# Designing a minibinder against a TIGR01244 family sulfur transferase

Our target is a TIGR01244 family sulfur transferase from Gammaproteobacteria.

Target sequence: MHKVEEKFFVAGQIFPSDIKSLKEQGFQTIVCNRPNGEEESQPIYEEIEKTCKENDIKCFFIPISPGEIDPAKVFELNSIIQEEKKTLAYCRTGNRSITQWAFANAKDLDAKIILDKCKSAGFDLSNLKEVLLAIKG

Starting binder: MLSEEEVFREIRREIRASFARLLAKLVRRGREEGVSPEKIRALERRGEEWAESWIRAMEEMFRQQQAQQQQ

Predicted complex (target, then binder):
Amino acid sequence: MHKVEEKFFVAGQIFPSDIKSLKEQGFQTIVCNRPNGEEESQPIYEEIEKTCKENDIKCFFIPISPGEIDPAKVFELNSIIQEEKKTLAYCRTGNRSITQWAFANAKDLDAKIILDKCKSAGFDLSNLKEVLLAIKG
Amino acid sequence: MLSEEEVFREIRREIRASFARLLAKLVRRGREEGVSPEKIRALERRGEEWAESWIRAMEEMFRQQQAQQQQ
């Protein structure tokens, strides 16, 4: 699990058995950025959602295919971030999830700040600098 | 072969349609959760502003790609 900022974390694939521990760590929101069916051993989102409900964690399904940029999905994540609740977003490795976080903050934060936070979390997204600059305007 | 204007028209149409579907979903969810009509309207305005901002960004990136292909 990788801390991006105080209330936003990214991870690779999580399992229903992880959710109780995430609740105990103070997580209030889980975002699934991984489409169903990428790996045979992958739990389907609906199993994660069921366990989240059992533990009073709000969860969202915002599947991102590799390389996909969908402005509406970025806005959906931004609206979740605006609620300022401790959030874990996950995909296969965390890379897609942190990329969406970067896009979701690009209008409000300088690209250097975004890229530095990603690097501190263990992700080098420097190849996205021009995209982040274009989003900021 | 599509012209620059035809490409931008498709980009704008696709982004606006995707946002319209998302905003409808978020509005329904907000009403079910008891969010005030004022906050729902603010969400809609913010979403529309985001869509237009992203349209401009996508068009700029397309122009940069086209300029590189001509050099």
């Amino acid at each position: 699990m990788h801390k991006v900022e105080e209330k936003f974390f990214v991870a690779g694939q999580i399992f229903p058995s992880d959710i109780k521990s995430l609740k105990e760590q103070g997580f209030q929101t889980i975002v699934c950025n991984r489409p169903n069916g990428e790996e045979e051993s992958q739990p389907i989102y609906e199993e994660i959602e069921k366990t989240c409900k059992e533990n009073d964690i709000k969860c969202f399904f915002i599947p991102i295919s590799p390389g996909e940029i969908d402005p509406a999905k970025v806005f959906e994540l931004n609206s979740i971030i605006q609620e300022e609740k401790k959030t874990l977003a996950y995909c296969r490795t965390g890379n897609r999830s942190i990329t969406q976080w970067a896009f979701a903050n690009a209008k409000d934060l300088d690209a250097k700040i975004i890229l530095d936070k990603c690097k501190s979390a263990g992700f080098d997204l420097s190849n996205l600098k021009e995209v982040l600059l274009a989003i900021k305007g | 072969m599509l012209s620059e204007e035809e490409v931008f028209r498709e980009i704008r149409r696709e982004i606006r349609a995707s946002f319209a579907r998302l905003l409808a979903k978020l509005v329904r969810r907000g009403r079910e959760e008891g969010v005030s009509p004022e906050k729902i309207r603010a969400l809609e305005r913010r979403g529309e502003e985001w869509a237009e901002s992203w349209i401009r960004a996508m068009e700029e990136m397309f122009r940069q790609q086209q300029a590189q292909q001509q050099q």

Every structure here is predicted, and every effect on binding comes from a calculation rather than a measurement.

## The hydrophobic patch around target Pro71

We begin with two binder replacements, p.Phe8Leu and p.Trp54Met. Phe8 makes no lasting contact, while Trp54, on helix 2, lies against target Ile69, Pro71, Val74, Phe103 and Ile135. The modelled interface improves, and this design becomes the parent, the one we build on and compare against. Leu8 also makes no lasting contact, and Met54 keeps only Pro71 and Ile135. A flexible methionine may fit more easily than a bulky indole, though we cannot separate the two replacements.

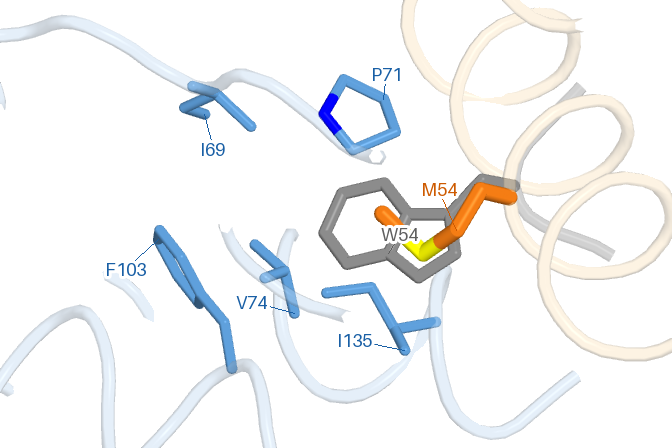
Here is p.Trp54Met, old side chain gray and new orange, with target Ile69, Pro71, Val74, Phe103 and Ile135 in blue. In every panel, a dashed line is a polar contact in that particular model; the text counts only contacts that most of the models share.

## The surface around target Phe75 and Glu76

On helix 1, we try p.Ser18Asp and p.Leu22His. Ser18 grazes target Asp70 and Ala72, and Leu22 rests on target Ala72 and Glu76. The modelled interface deteriorates sharply. His22 keeps only Ala72, and binder Lys25 loses its salt bridge to Glu76. Asp18 also puts a negative charge beside Asp70, so repulsion may compound poorer packing.

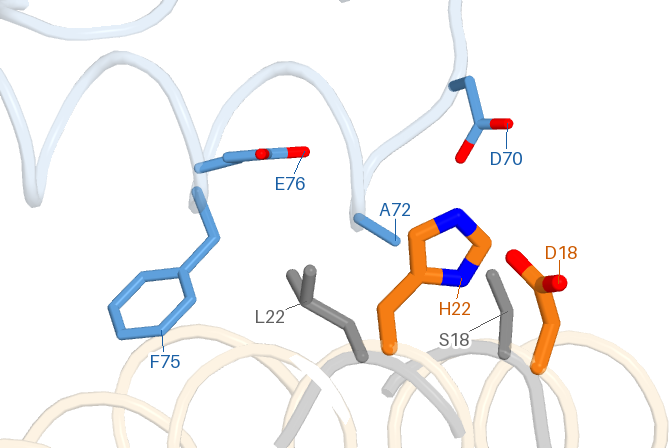
We see p.Leu22His and p.Ser18Asp with target Asp70, Ala72, Phe75 and Glu76.

What about p.Leu22Arg with p.Lys25Arg? These replace that same leucine and the lysine paired with target Glu76. Again, the modelled interface deteriorates a great deal. Arg22 takes over the salt bridge but sits close to the positive target Lys73, and Arg25 has no stable partner. The relocated bridge probably cannot make up for crowding like charges.

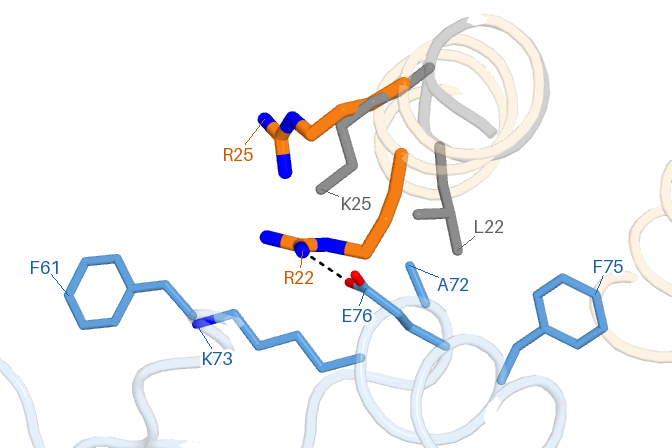
This view places p.Leu22Arg and p.Lys25Arg among target Phe61, Ala72, Lys73, Phe75 and Glu76.

Now take p.Lys25Tyr and p.Trp50Asp. Lys25 pairs with target Glu76, while Trp50, on helix 2, spreads across target Val74, Phe75, Asn78, Ala104 and Lys107. The modelled interface deteriorates severely, and the binder can no longer be placed reliably. We have no new contacts to read, but a small, charged aspartate seems a poor substitute for that broad ring.

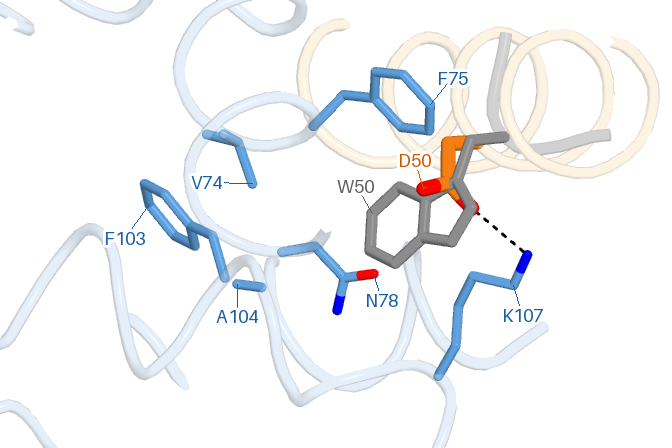
The site of p.Trp50Asp appears with target Val74, Phe75, Asn78, Phe103, Ala104 and Lys107.

The next round combines p.Glu33Ile and p.Arg46Lys. Glu33 forms a salt bridge with target Lys58; Arg46 touches target Phe75 and Gln82 and hydrogen-bonds to Asn78. The result is a large deterioration of the modelled interface. Ile33 finds no partner, and Lys46 keeps Phe75 and Asn78 but lets go of Gln82. Losing either the negative charge or the arginine's reach could be responsible.

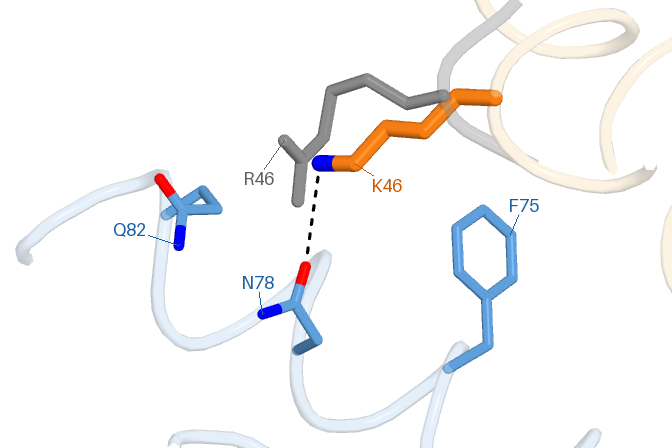
Target Phe75, Asn78 and Gln82 accompany p.Arg46Lys.

Consider p.Leu22Met and p.Leu43His. The first leucine meets target Ala72 and Glu76, and the second, on helix 2, meets target Phe75. The modelled interface deteriorates. Yet those contacts all survive, and binder His43 and Arg46 each gain a hydrogen bond to target Ser79. The contacts do not explain the loss, though partly burying a polar histidine might.

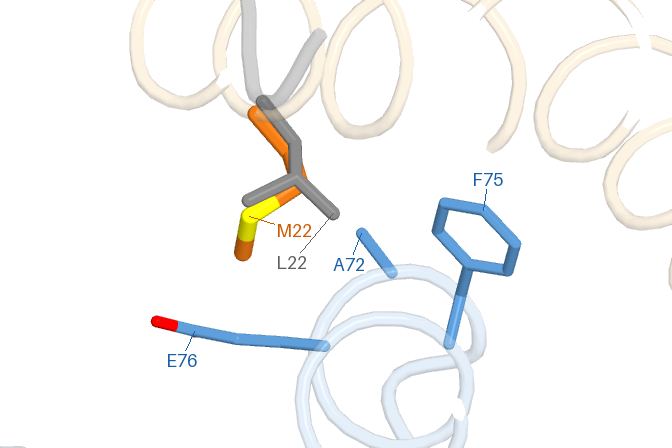
Here p.Leu22Met is drawn with target Ala72, Phe75 and Glu76.

We turn to p.Phe19Met and p.Leu22Val. Phe19 covers target Pro71, Ala72 and Phe75, one turn from Leu22 on Ala72 and Glu76. The modelled interface is essentially unchanged, so the parent stays. Met19 gives up Pro71, Val22 keeps both partners, and binder Lys25 and Arg29 gain hydrogen bonds to the target backbone at Phe61 and Cys59. These gains may offset the reduced packing.

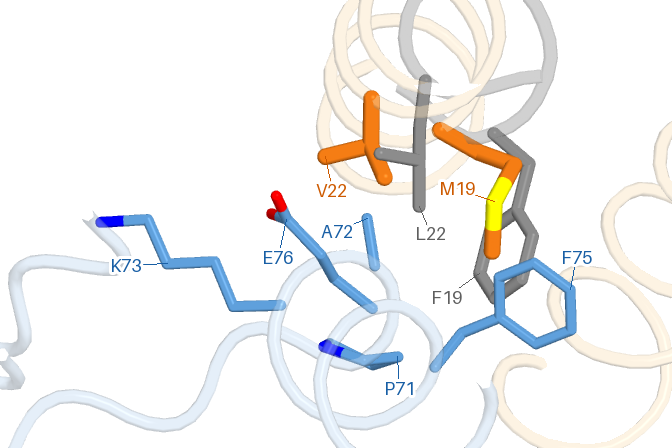
We see p.Phe19Met and p.Leu22Val beside target Pro71, Ala72, Lys73, Phe75 and Glu76.

## Target Ala134 and the flanks of Phe75

Next come p.Leu26Asn and p.Met61Gly. Leu26 brushes target Phe75 and Ser79, while Met61, far along helix 2, leans on target Val131 and Ala134. Here the modelled interface deteriorates markedly. Neither new residue holds a contact, although binder Leu23 settles against Phe75. Both replacements remove hydrophobic surface, and glycine may also loosen the helix.

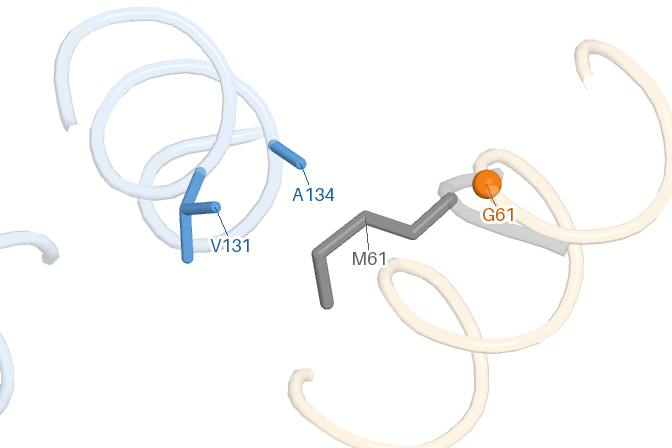
Target Val131 and Ala134 are shown with p.Met61Gly.

This round pairs p.Leu23Tyr with p.Arg46Lys. Leu23 only skims target Phe75, and Arg46 engages target Phe75, Asn78 and Gln82. The modelled interface holds about level, and we keep the parent. Tyr23 has no stable contact, and Lys46 retains only Phe75, which trades binder Leu43 for Leu22. Since lysine is tolerated here, p.Glu33Ile becomes the likelier cause of the earlier loss.

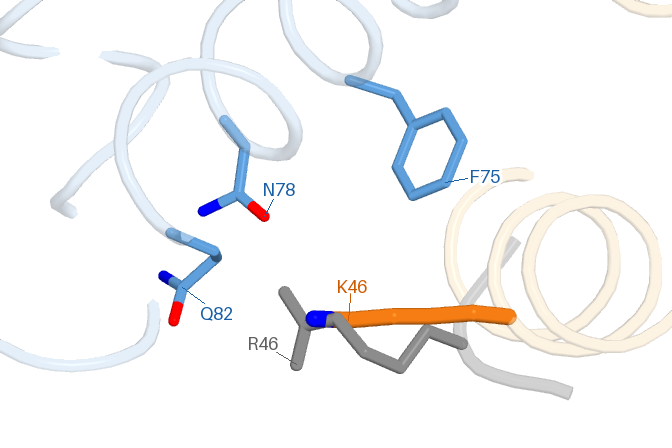
This view shows p.Arg46Lys with target Phe75, Asn78 and Gln82.

Now we try p.Ala57Arg and p.Met61Ala. Ala57 sits against target Ala134 and Ile135, and Met61 against target Val131 and Ala134. The modelled interface deteriorates steeply. Arg57 reaches target Gly137 instead, Ala61 loses contact, and binder Ile15 and Trp50 part from target Pro71 and Val74, respectively. Stripping this nonpolar patch may shift how the whole binder sits.

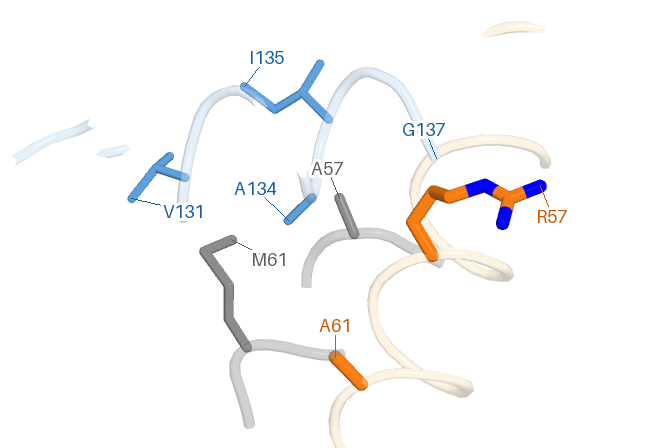
Here are p.Ala57Arg and p.Met61Ala with target Val131, Ala134, Ile135 and Gly137.

What happens with p.Leu23Ile and p.Glu60Asp? The old residues just reach target Phe75 and Ala134, respectively. Little changes in the modelled interface, and neither replacement is kept. Both faint contacts disappear, which suggests they contribute little.

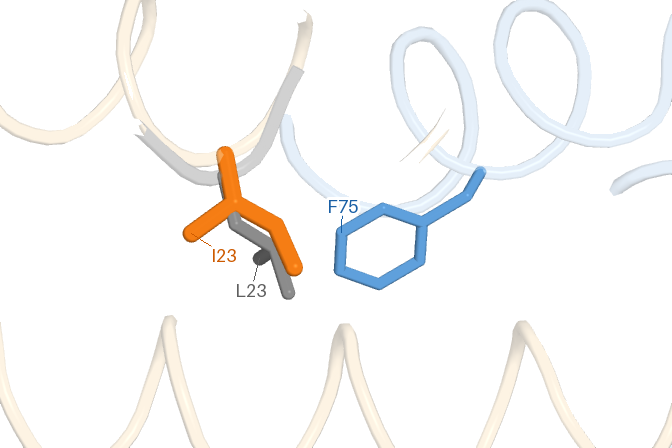
We see p.Leu23Ile with target Phe75.

Then come p.Leu22Phe and p.Leu23Val, at the leucine on target Ala72 and Glu76 and its neighbour at the edge of target Phe75. The modelled interface deteriorates substantially. Phe22 exchanges Ala72 for Phe75, while Val23 remains marginal. Despite some new helix 2 contacts, the salt bridges to target Glu76 and Lys58 vanish, and binder Ala57 leaves target Ala134. Perhaps the ring pushes the helices out of position.

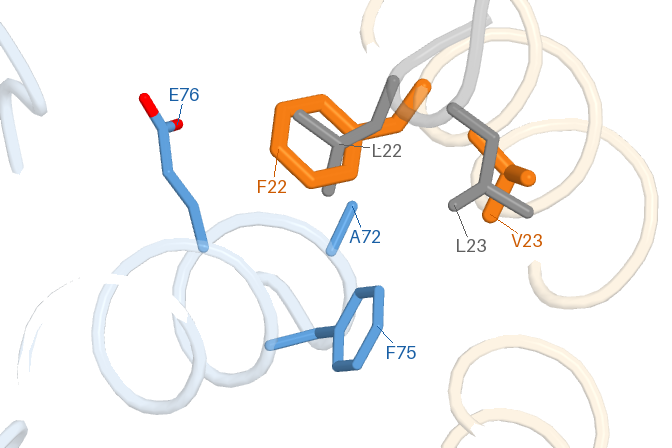
Target Ala72, Phe75 and Glu76 appear with p.Leu22Phe and p.Leu23Val.

On helix 2, we try p.Gly47Ala and p.Ala57Val. Gly47 hardly reaches target Phe75, and Ala57 meets target Ala134 and Ile135. The modelled interface improves, and both replacements pass into the new parent. Ala47 now presses on Phe75, Val57 keeps both partners, and binder Trp50 adds Ile135, although binder Met61 leaves target Val131. Slightly larger nonpolar groups plausibly fill gaps, and alanine may steady the helix; either replacement could carry the gain.

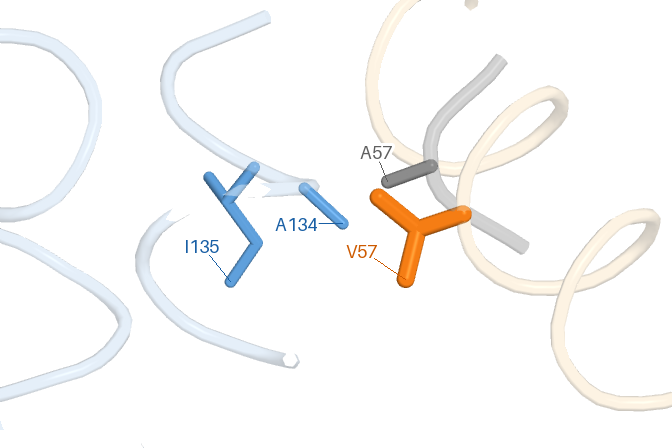
Here p.Ala57Val is drawn with target Ala134 and Ile135.

From there we make p.Trp50Gln and p.Val57Tyr. Trp50 spans target Val74, Phe75, Asn78, Ala104, Lys107 and Ile135, while Val57 touches target Ala134 and Ile135. The modelled interface deteriorates drastically, with no trustworthy arrangement of the complex. Both rounds that remove Trp50 end this way, suggesting that it is an anchor, although tyrosine could also be too bulky at 57.

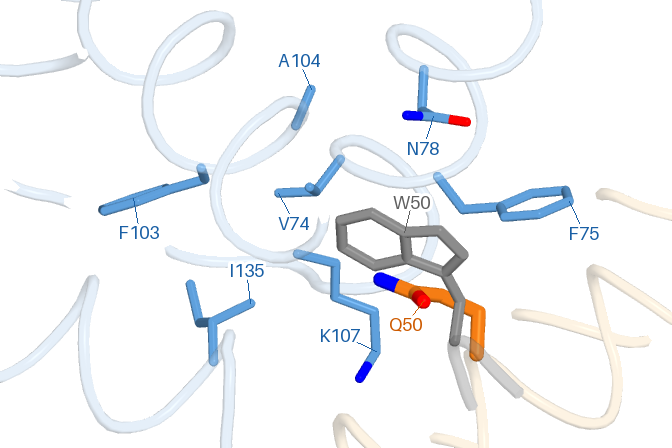
The site of p.Trp50Gln appears with target Val74, Phe75, Asn78, Phe103, Ala104, Lys107 and Ile135.

## The rim at target Lys107 and Lys58

Consider p.Glu49Asp and p.Met61Arg. Glu49 grazes target Lys107, and in this parent Met61 rests on target Ile69. The modelled interface stays much the same, so the parent stands. Asp49 forms a salt bridge with Lys107, and Arg61 still meets Ile69. An exposed ion pair may earn little, while arginine's long stem can probably supply packing that glycine and alanine cannot.

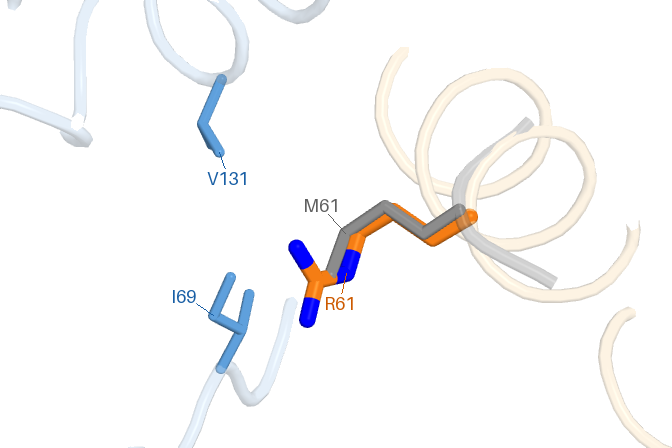
We see p.Met61Arg with target Ile69 and Val131.

Back on helix 1, take p.Ala17Glu and p.Glu33Asp. Ala17 has no lasting contact, and Glu33 pairs with target Lys58. There is no appreciable change in the modelled interface, and neither replacement goes forward. Glu17 finds no partner, and Asp33 only brushes Lys58. A nearby negative charge may therefore matter more than the salt bridge itself.

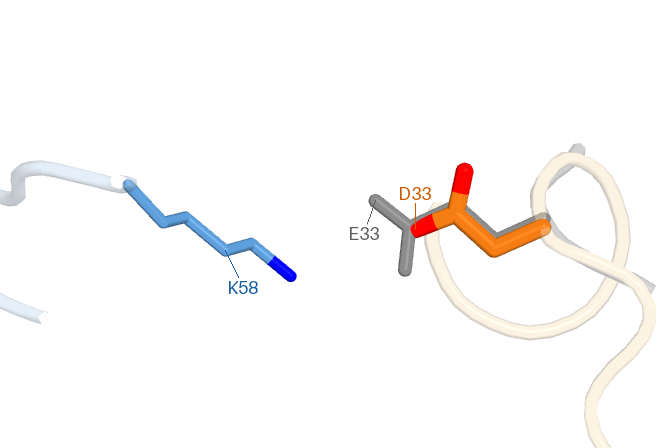
Target Lys58 is shown with p.Glu33Asp.

## The interface as a whole

Our best design carries p.Phe8Leu, p.Gly47Ala, p.Trp54Met and p.Ala57Val. Its modelled interface is greatly improved over the start and is predicted with confidence.

Best design: MLSEEEVLREIRREIRASFARLLAKLVRRGREEGVSPEKIRALERRAEEWAESMIRVMEEMFRQQQAQQQQ

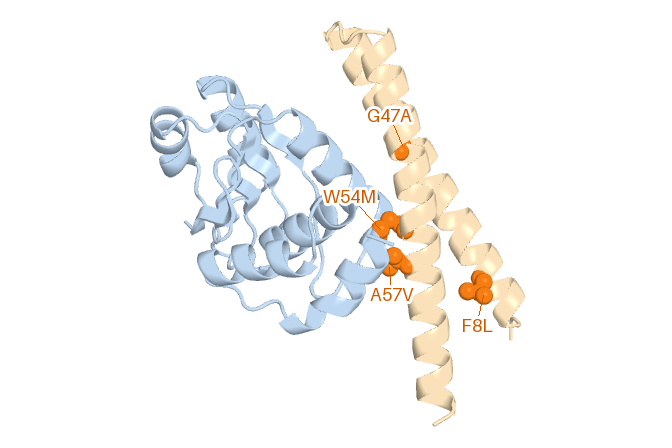
The complete complex has the target in pale blue and the binder in pale orange, with side chains changed from the start as orange spheres.

So what does this target want? The predictions favor a hydrophobic face across two helices. Binder Ile15, Phe19, Met54 and Met58 cover target Pro71, while binder Phe19, Leu43, Arg46, Ala47 and Trp50 surround target Phe75.

Because the replacements come in pairs, individual preferences are inferences. On the binder, the predictions favor tryptophan at 50, methionine at 54, alanine at 47, valine at 57, leucine or valine at 22, and a long side chain at 61. At the rim, they favor Lys25 facing target Glu76 and an acid at 33 near target Lys58.

They argue against polar substitutes for binder Trp50, rings or positive charge at 22 and 57, and very small residues at 61. With less evidence, they also discourage polar residues at 26 and 43, and an acid beside target Asp70.